On the surface of TsaE, a tRNA threonylcarbamoyladenosine biosynthesis protein from Gammaproteobacteria, a helical stretch displays a phenylalanine and a leucine among charged residues, near a loop bearing a tyrosine. An 88-residue minibinder covers this patch with its first and third helices.

Target sequence: MRHSADRPELPPHTLALPDADATAGLGTDLWRAWDGRQCVVALQGDLGAGKTTLVRGLLRAAGHTGPVRSPTYTLMEPYDLGDRRVLHLDLYRLADPGELDFLGLRDELADGVLVLVEWPERGVGVMPPWGLEVGLSDHGDGRCARVVGHDSAGERLARCLLGVCG

Starting binder: SEDEEIREARKYISKRARGILRMIGKRFHYRYEDEDEEYDEEDEEELKREIRRRLREIKREIKRVKNEEKREELEKGYRFLERKVEDV

Predicted structure:
């Protein structure tokens, strides 16, 4: 559990991520907090901000043992993890909304899928609205994460990640 | 039902389309020095033949879709996939 009083220079809803292990650990925490309701998670940040590191940590916690790369060319990679499913999207190279549909987005979206979207601004109008926003940025020699919920599923996840999970 | 058949066809097609894009990404665009380097030992001509074979499979599956509107939708997506393959 993190104490907000221990980081007075950080804005509200912000976590310090001193190294890559902390970034991966946030992904682990997200997986453990997720209750199985569909949630679209917008992963924001510049190139190298740790978006894929977070996803790798999440997928590792879910039991995935293979390599995890951002699907920049394929746009979308589904992961079947027992009775749970994760979709990992990278929309940097998205040119036309129909590309995601052809690659299976419509058929992959269902109750009980956690959707992790890198470069989510490219998907406005195609993707469902995101319920959780995780913004990664530089902070000193490490990074920080801004965590904001936008619907009931996302707000619950945000509270859990910020150490106030009820 | 017809809706279930169309959904299954879309799943089959999308999975194979992602497979083709994954092959292209690994061999022609990402150029990573990681544990997937064993795929770089394949002849590029052999890889292109395999990609063409998989494209033909997708095209055949699309043509089997009896609903004209859904088939035309899939054909539009196939052209997107063709362009990605031709760009390599």
């Amino acid at each position: 559990m993190r104490h907000s009083a221990d980081r007075p220079e950080l804005p509200p809803h912000t976590l310090a991520l001193p190294d890559a292990d902390a970034t991966a650990g946030l992904g682990t925490d997200l997986w453990r907090a997720w209750d199985g309701r569909q949630c679209v998670v917008a992963l924001q940040g510049d190139l190298g901000a740790g978006k894929t590191t977070l996803v790798r940590g999440l997928l590792r916690a879910a039991g995935h043992t293979g390599p995890v790369r951002s699907p920049t060319y394929t746009l979308m990679e589904p992961y079947d993890l027992g009775d749970r499913r994760v979709l990992h999207l990278d929309l940097y190279r998205l040119a036309d909304p129909g590309e995601l549909d052809f690659l299976g987005l419509r058929d992959e979206l269902a109750d009980g899928v956690l959707v992790l979207v890198e470069w989510p601004e490219r998907g406005v109008g195609v993707m469902p609205p995101w319920g959780l926003e995780v913004g990664l940025s530089d902070h000193g020699d490490g990074r920080c994460a801004r965590v904001v919920g936008h619907d009931s599923a996302g707000e619950r996840l945000a509270r859990c990640l910020l150490g106030v999970c009820g | 039902s017809e809706d279930e058949e169309i959904r299954e066809a879309r799943k089959y097609i999308s999975k194979r389309a992602r497979g083709i894009l994954r092959m292209i990404g690994k061999r022609f665009h990402y150029r990573y020095e990681d544990e997937d380097e064993e795929y770089d030992e394949e002849d590029e001509e052999e890889l292109k033949r395999e990609i063409r074979r998989r494209l033909r499979e997708i095209k055949r599956e699309i043509k089997r879709v009896k609903n004209e509107e859904k088939r035309e939708e899939l054909e539009k997506g196939y052209r997107f996939l063709e362009r990605k393959v031709e760009d390599v």

All structures here are computed, and their consequences for binding are estimates that no experiment has checked.

The first variant changes the binder's phenylalanine 28 to tyrosine and glutamate 73 to lysine, and is expected to be a stronger binder. Position 28 makes no lasting contact either way. Position 73, in helix 3, trades a like-charge encounter with target Asp101 for a salt bridge, a plausible gain despite the positive target Arg106 nearby. Both replacements pass into the current lead.

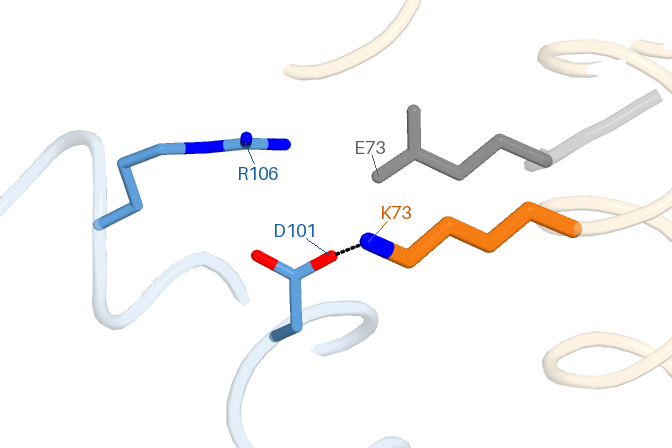
Glutamate 73 to lysine near target Asp101 and Arg106, with the old side chain gray, the new one orange and target residues blue. Throughout, dashed lines are the polar contacts of just the one model drawn; the text follows the consensus of the predictions, so the two can differ.

With alanine 17 to asparagine and arginine 22 to lysine, both in helix 1, the modelled interface deteriorates sharply. In the lead, Ala17 rests against target Phe102 and Arg22 pairs with target Glu77. The variant cannot be placed reliably, perhaps because a larger, polar residue fits poorly beside the aromatic ring.

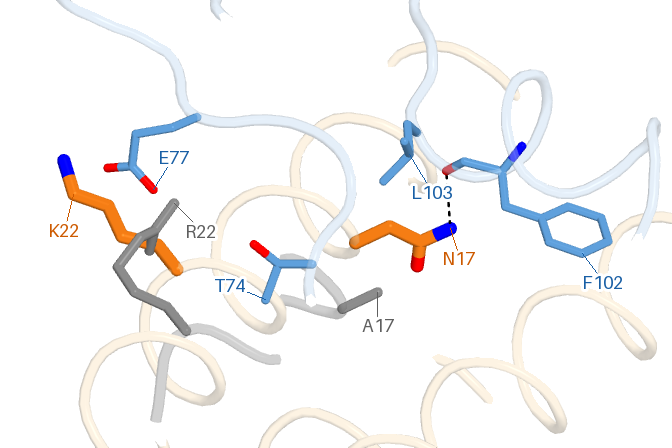
Alanine 17 to asparagine and arginine 22 to lysine, with target Glu77 and Phe102.

Combining alanine 17 to leucine, leucine 74 to methionine and phenylalanine 80 to leucine is expected to reduce affinity greatly. All three original residues touch target Phe102, and no dependable arrangement emerges without them. The replacements are hydrophobic too, which suggests that shape matters here.

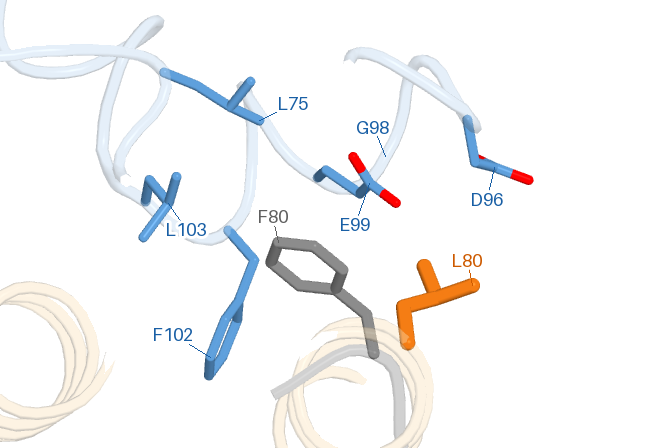
Phenylalanine 80 to leucine beside target Glu99, Phe102 and Leu103.

A variant with arginine 10 to serine, lysine 76 to arginine and leucine 81 to valine is expected to be a much weaker binder. Position 10 loses its salt bridge to target Asp107, and position 76 its faint contact with target Asp96. The shorter Val81 still reaches target Phe102, but binder Phe80 no longer does, so looser packing may contribute.

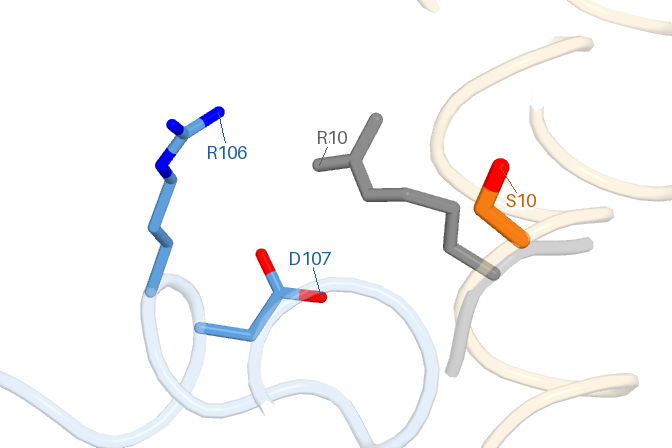
Arginine 10 to serine near target Arg106 and Asp107.

Changing leucine 74 to tryptophan and lysine 84 to threonine makes the modelled interface deteriorate markedly. Trp74 stays against target Phe102, while Thr84 grazes target Tyr73 but no longer Arg93. The binder shifts, possibly to accommodate the tryptophan: its Asp87 gains a salt bridge to target Arg93, but its His29 and Phe80 leave target Tyr73 and Phe102, respectively.

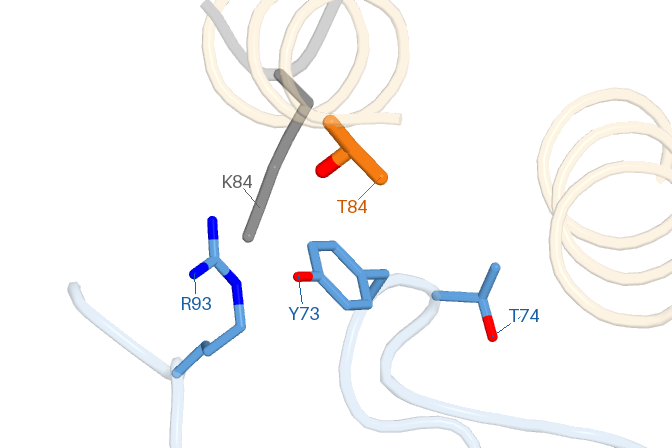
Lysine 84 to threonine near target Tyr73 and Arg93.

Arginine 18 to proline, tyrosine 28 to phenylalanine and glutamate 69 to lysine together are expected to reduce affinity severely. Of the original three, only Arg18 consistently engages the target, lying against Met76, Pro78 and Leu103, hydrogen bonding to the Leu103 backbone and pairing with Glu108. Proline cannot make those polar bonds and tends to break helices, which may explain why no convincing complex forms.

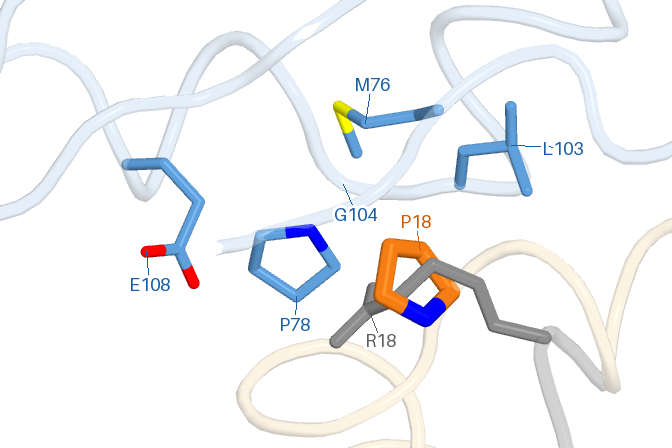
Arginine 18 to proline among target Met76, Pro78, Leu103 and Glu108.

After glutamate 33 to isoleucine and leucine 81 to isoleucine, the design is expected to be a weaker binder. Position 33 gives up a salt bridge to target Arg69. Ile81 still meets target Phe102, but binder Phe80 loses that ring, and binder His29 loses target Tyr73. Either replacement could be responsible.

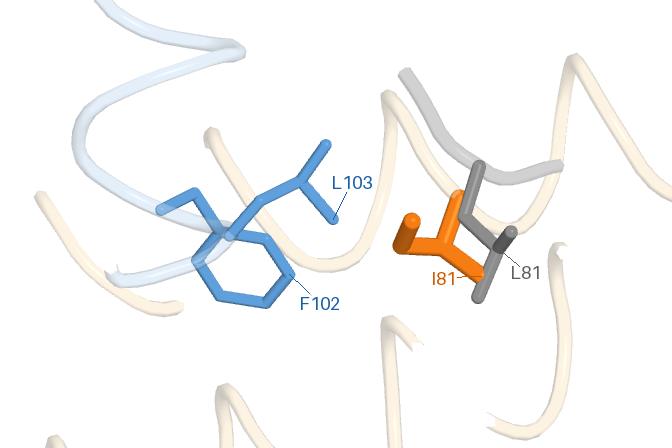
Leucine 81 to isoleucine beside target Phe102 and Leu103.

With lysine 11 to glutamate, arginine 18 to asparagine and tyrosine 28 to lysine, the modelled interface deteriorates. Asn18 keeps the hydrogen bond to target Leu103 but falls short of Met76, Pro78 and Glu108. Glu11 loses contact with the similarly charged target Asp107, and binder Arg22 loses its salt bridge. A new contact between Lys28 and target Tyr73 apparently cannot compensate.

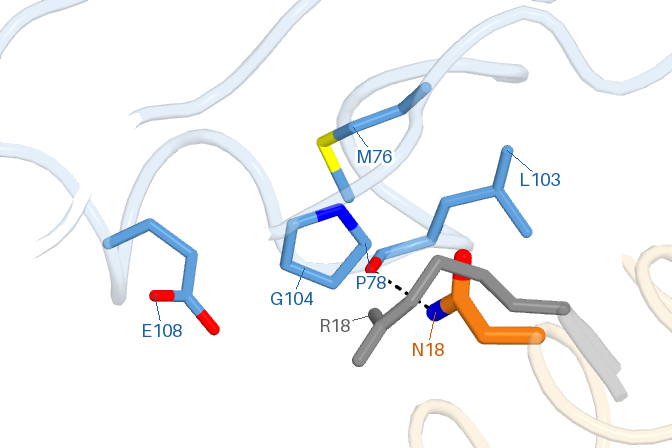
Arginine 18 to asparagine among target Met76, Pro78, Leu103 and Glu108.

Arginine 10 to lysine, arginine 18 to proline and leucine 81 to methionine yield what is expected to be a far weaker binder. Its position on the target is uncertain. Lysine preserves the charge that faced target Asp107, and methionine the hydrophobicity that faced Phe102, leaving proline the likeliest cause.

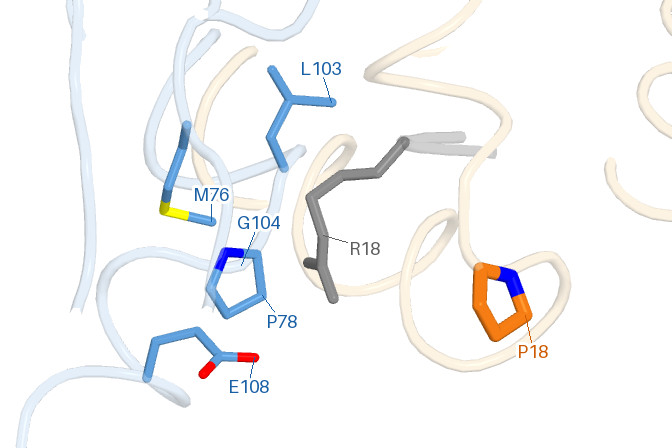
Arginine 18 to proline, superimposed on the lead's pose, with target Met76, Leu103 and Glu108.

Changing arginine 10 to methionine, glutamate 33 to lysine and leucine 74 to glutamine is expected to reduce affinity. Salt bridges to target Asp107 and Arg69 disappear, and Lys33 merely brushes the latter. Gln74 stays on target Phe102, where a polar amide is probably a poorer partner than leucine.

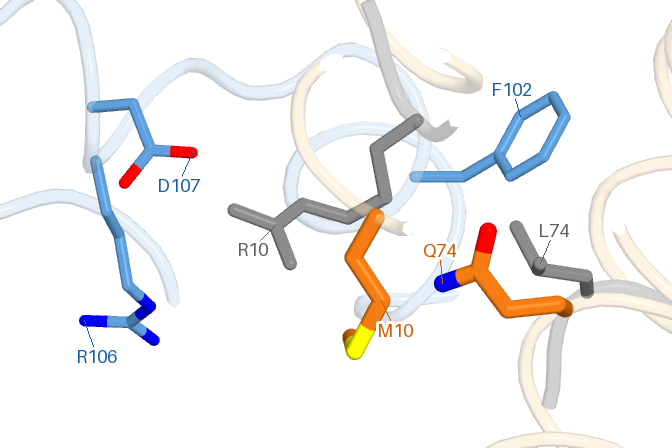
Arginine 10 to methionine and leucine 74 to glutamine, with target Phe102, Arg106 and Asp107.

In a variant carrying leucine 21 to valine, arginine 22 to isoleucine and glycine 25 to alanine, the modelled interface deteriorates substantially. Val21 retains target Thr74 and Leu103. Ile22 exchanges the salt bridge with target Glu77 for contact with Pro78, while Ala25 only skims Glu77. New contacts elsewhere seem not to offset the lost bridge and binder Phe80's departure from target Phe102.

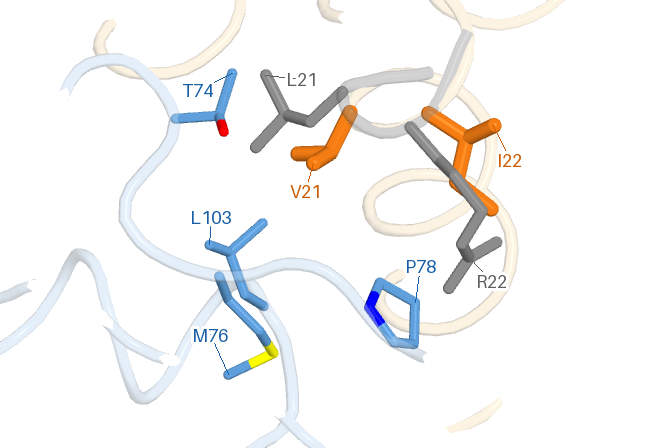
Leucine 21 to valine and arginine 22 to isoleucine near target Thr74, Pro78 and Leu103, with the old binder superimposed on the new pose.

Leucine 21 to glutamate, glutamate 33 to valine and phenylalanine 80 to leucine are expected to reduce affinity greatly, and leave no trustworthy placement. Putting a charge where Leu21 met target Leu103 is probably costly, although the variant also removes target Arg69's partner and shrinks a neighbour of target Phe102.

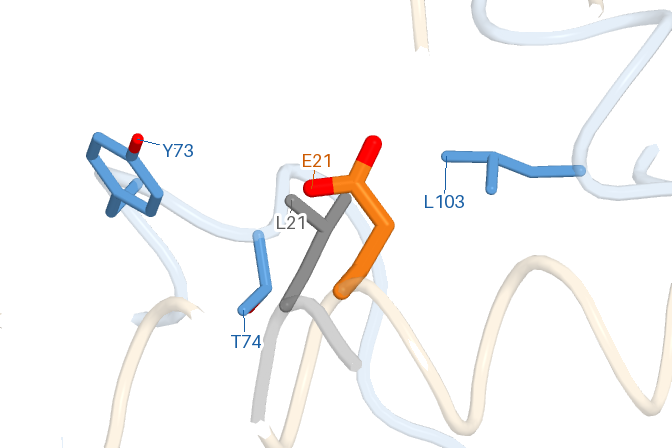
Leucine 21 to glutamate near target Tyr73, Thr74 and Leu103.

Pair alanine 17 to aspartate with phenylalanine 80 to leucine, and the result is expected to be a much weaker binder. Both original residues touch target Phe102. No reliable complex is available to inspect, but added charge and reduced packing could each disturb that hydrophobic cluster.

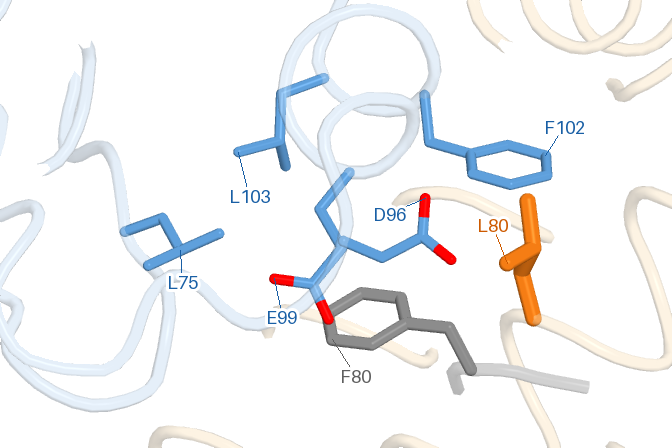
Phenylalanine 80 to leucine near target Glu99, Phe102 and Leu103.

With arginine 10 to glutamate, serine 14 to alanine and arginine 52 to glutamate, predicted affinity is essentially unchanged, and the lead stays. Ala14 touches target Leu103 as serine did, and position 52, in helix 2, has no stable target partner. Glu10 loses target Arg106 and Asp107, suggesting that Arg10's salt bridge is dispensable, perhaps because repulsion from Arg106 offsets it.

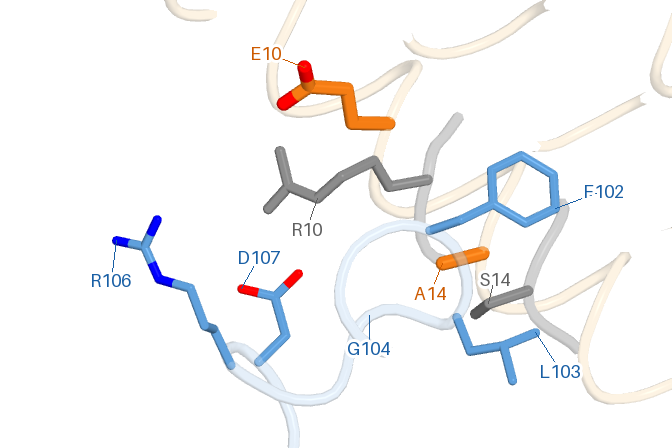
Serine 14 to alanine and arginine 10 to glutamate, with target Leu103, Arg106 and Asp107.

When arginine 22 to leucine accompanies glycine 25 to tyrosine, the modelled interface deteriorates severely. In the current lead, these helix 1 residues pair with target Glu77 and graze target Tyr73, respectively. Leucine cannot form that salt bridge, and a bulky ring in place of glycine may crowd the target's loop, though the complex is too uncertain to confirm either explanation.

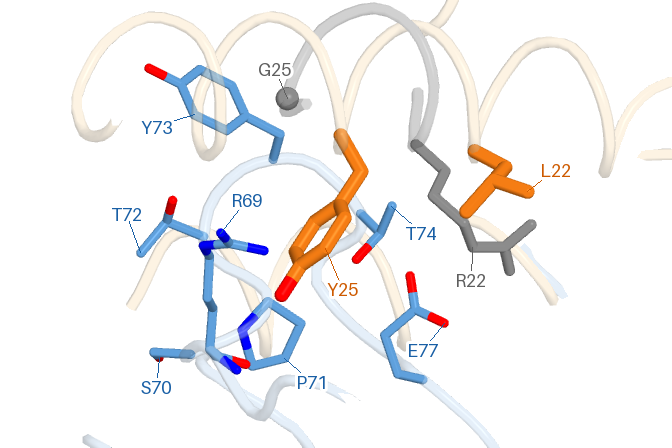
Arginine 22 to leucine and glycine 25 to tyrosine, superimposed on the lead's pose, with target Tyr73, Thr74 and Glu77.

Combining serine 14 to alanine, glycine 25 to aspartate and lysine 84 to arginine is expected to enhance affinity. Ala14 keeps target Leu103, and Asp25 settles against target Tyr73 and Thr74, where glycine offered little. Lys84 hardly reached the target, whereas Arg84 hydrogen bonds to the backbones of Tyr73 and Arg93, lies against Tyr73 and Leu75, and forms a salt bridge with Glu99.

Arginine's broad guanidinium group can serve several partners at once, a plausible source of the gain, though no variant isolates it. Meanwhile, binder Ile62 reaches target Phe102, and binder Phe80 moves from target Phe102 and Leu103 to Asp96 and Gly98. All three replacements are kept.

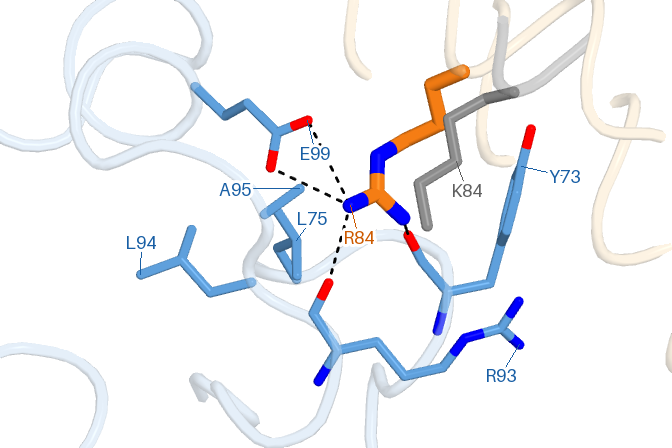
Lysine 84 to arginine among target Tyr73, Leu75, Arg93 and Glu99.

That variant is the best overall, differing from the start by Ala14, Asp25, Tyr28, Lys73 and Arg84: SEDEEIREARKYIAKRARGILRMIDKRYHYRYEDEDEEYDEEDEEELKREIRRRLREIKREIKRVKNEEKREKLEKGYRFLERRVEDV

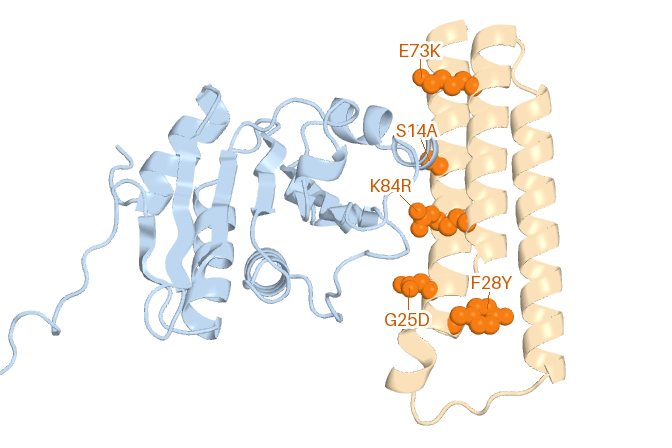
The final complex, with the target pale blue, the binder pale orange and side chains that differ from the start as orange spheres.

The predictions favor a close hydrophobic fit around target Phe102 and Leu103, with small binder residues at 14 and 17 and leucines at 21, 74 and 81. Nearby they favor keeping binder Phe80, although it is never replaced alone. Around this core they favor long, charged binder side chains: Arg18 for target Glu108 and the Leu103 backbone, Arg22 for Glu77, Lys73 for Asp101, and Arg84 for Glu99 and the Tyr73 loop, which binder Asp25 also covers. Binder position 10 appears more forgiving. Judging from combined replacements, the changes to avoid are proline in helix 1, anything larger than alanine at 17, charge at 21, and bulkier or polar residues at 74.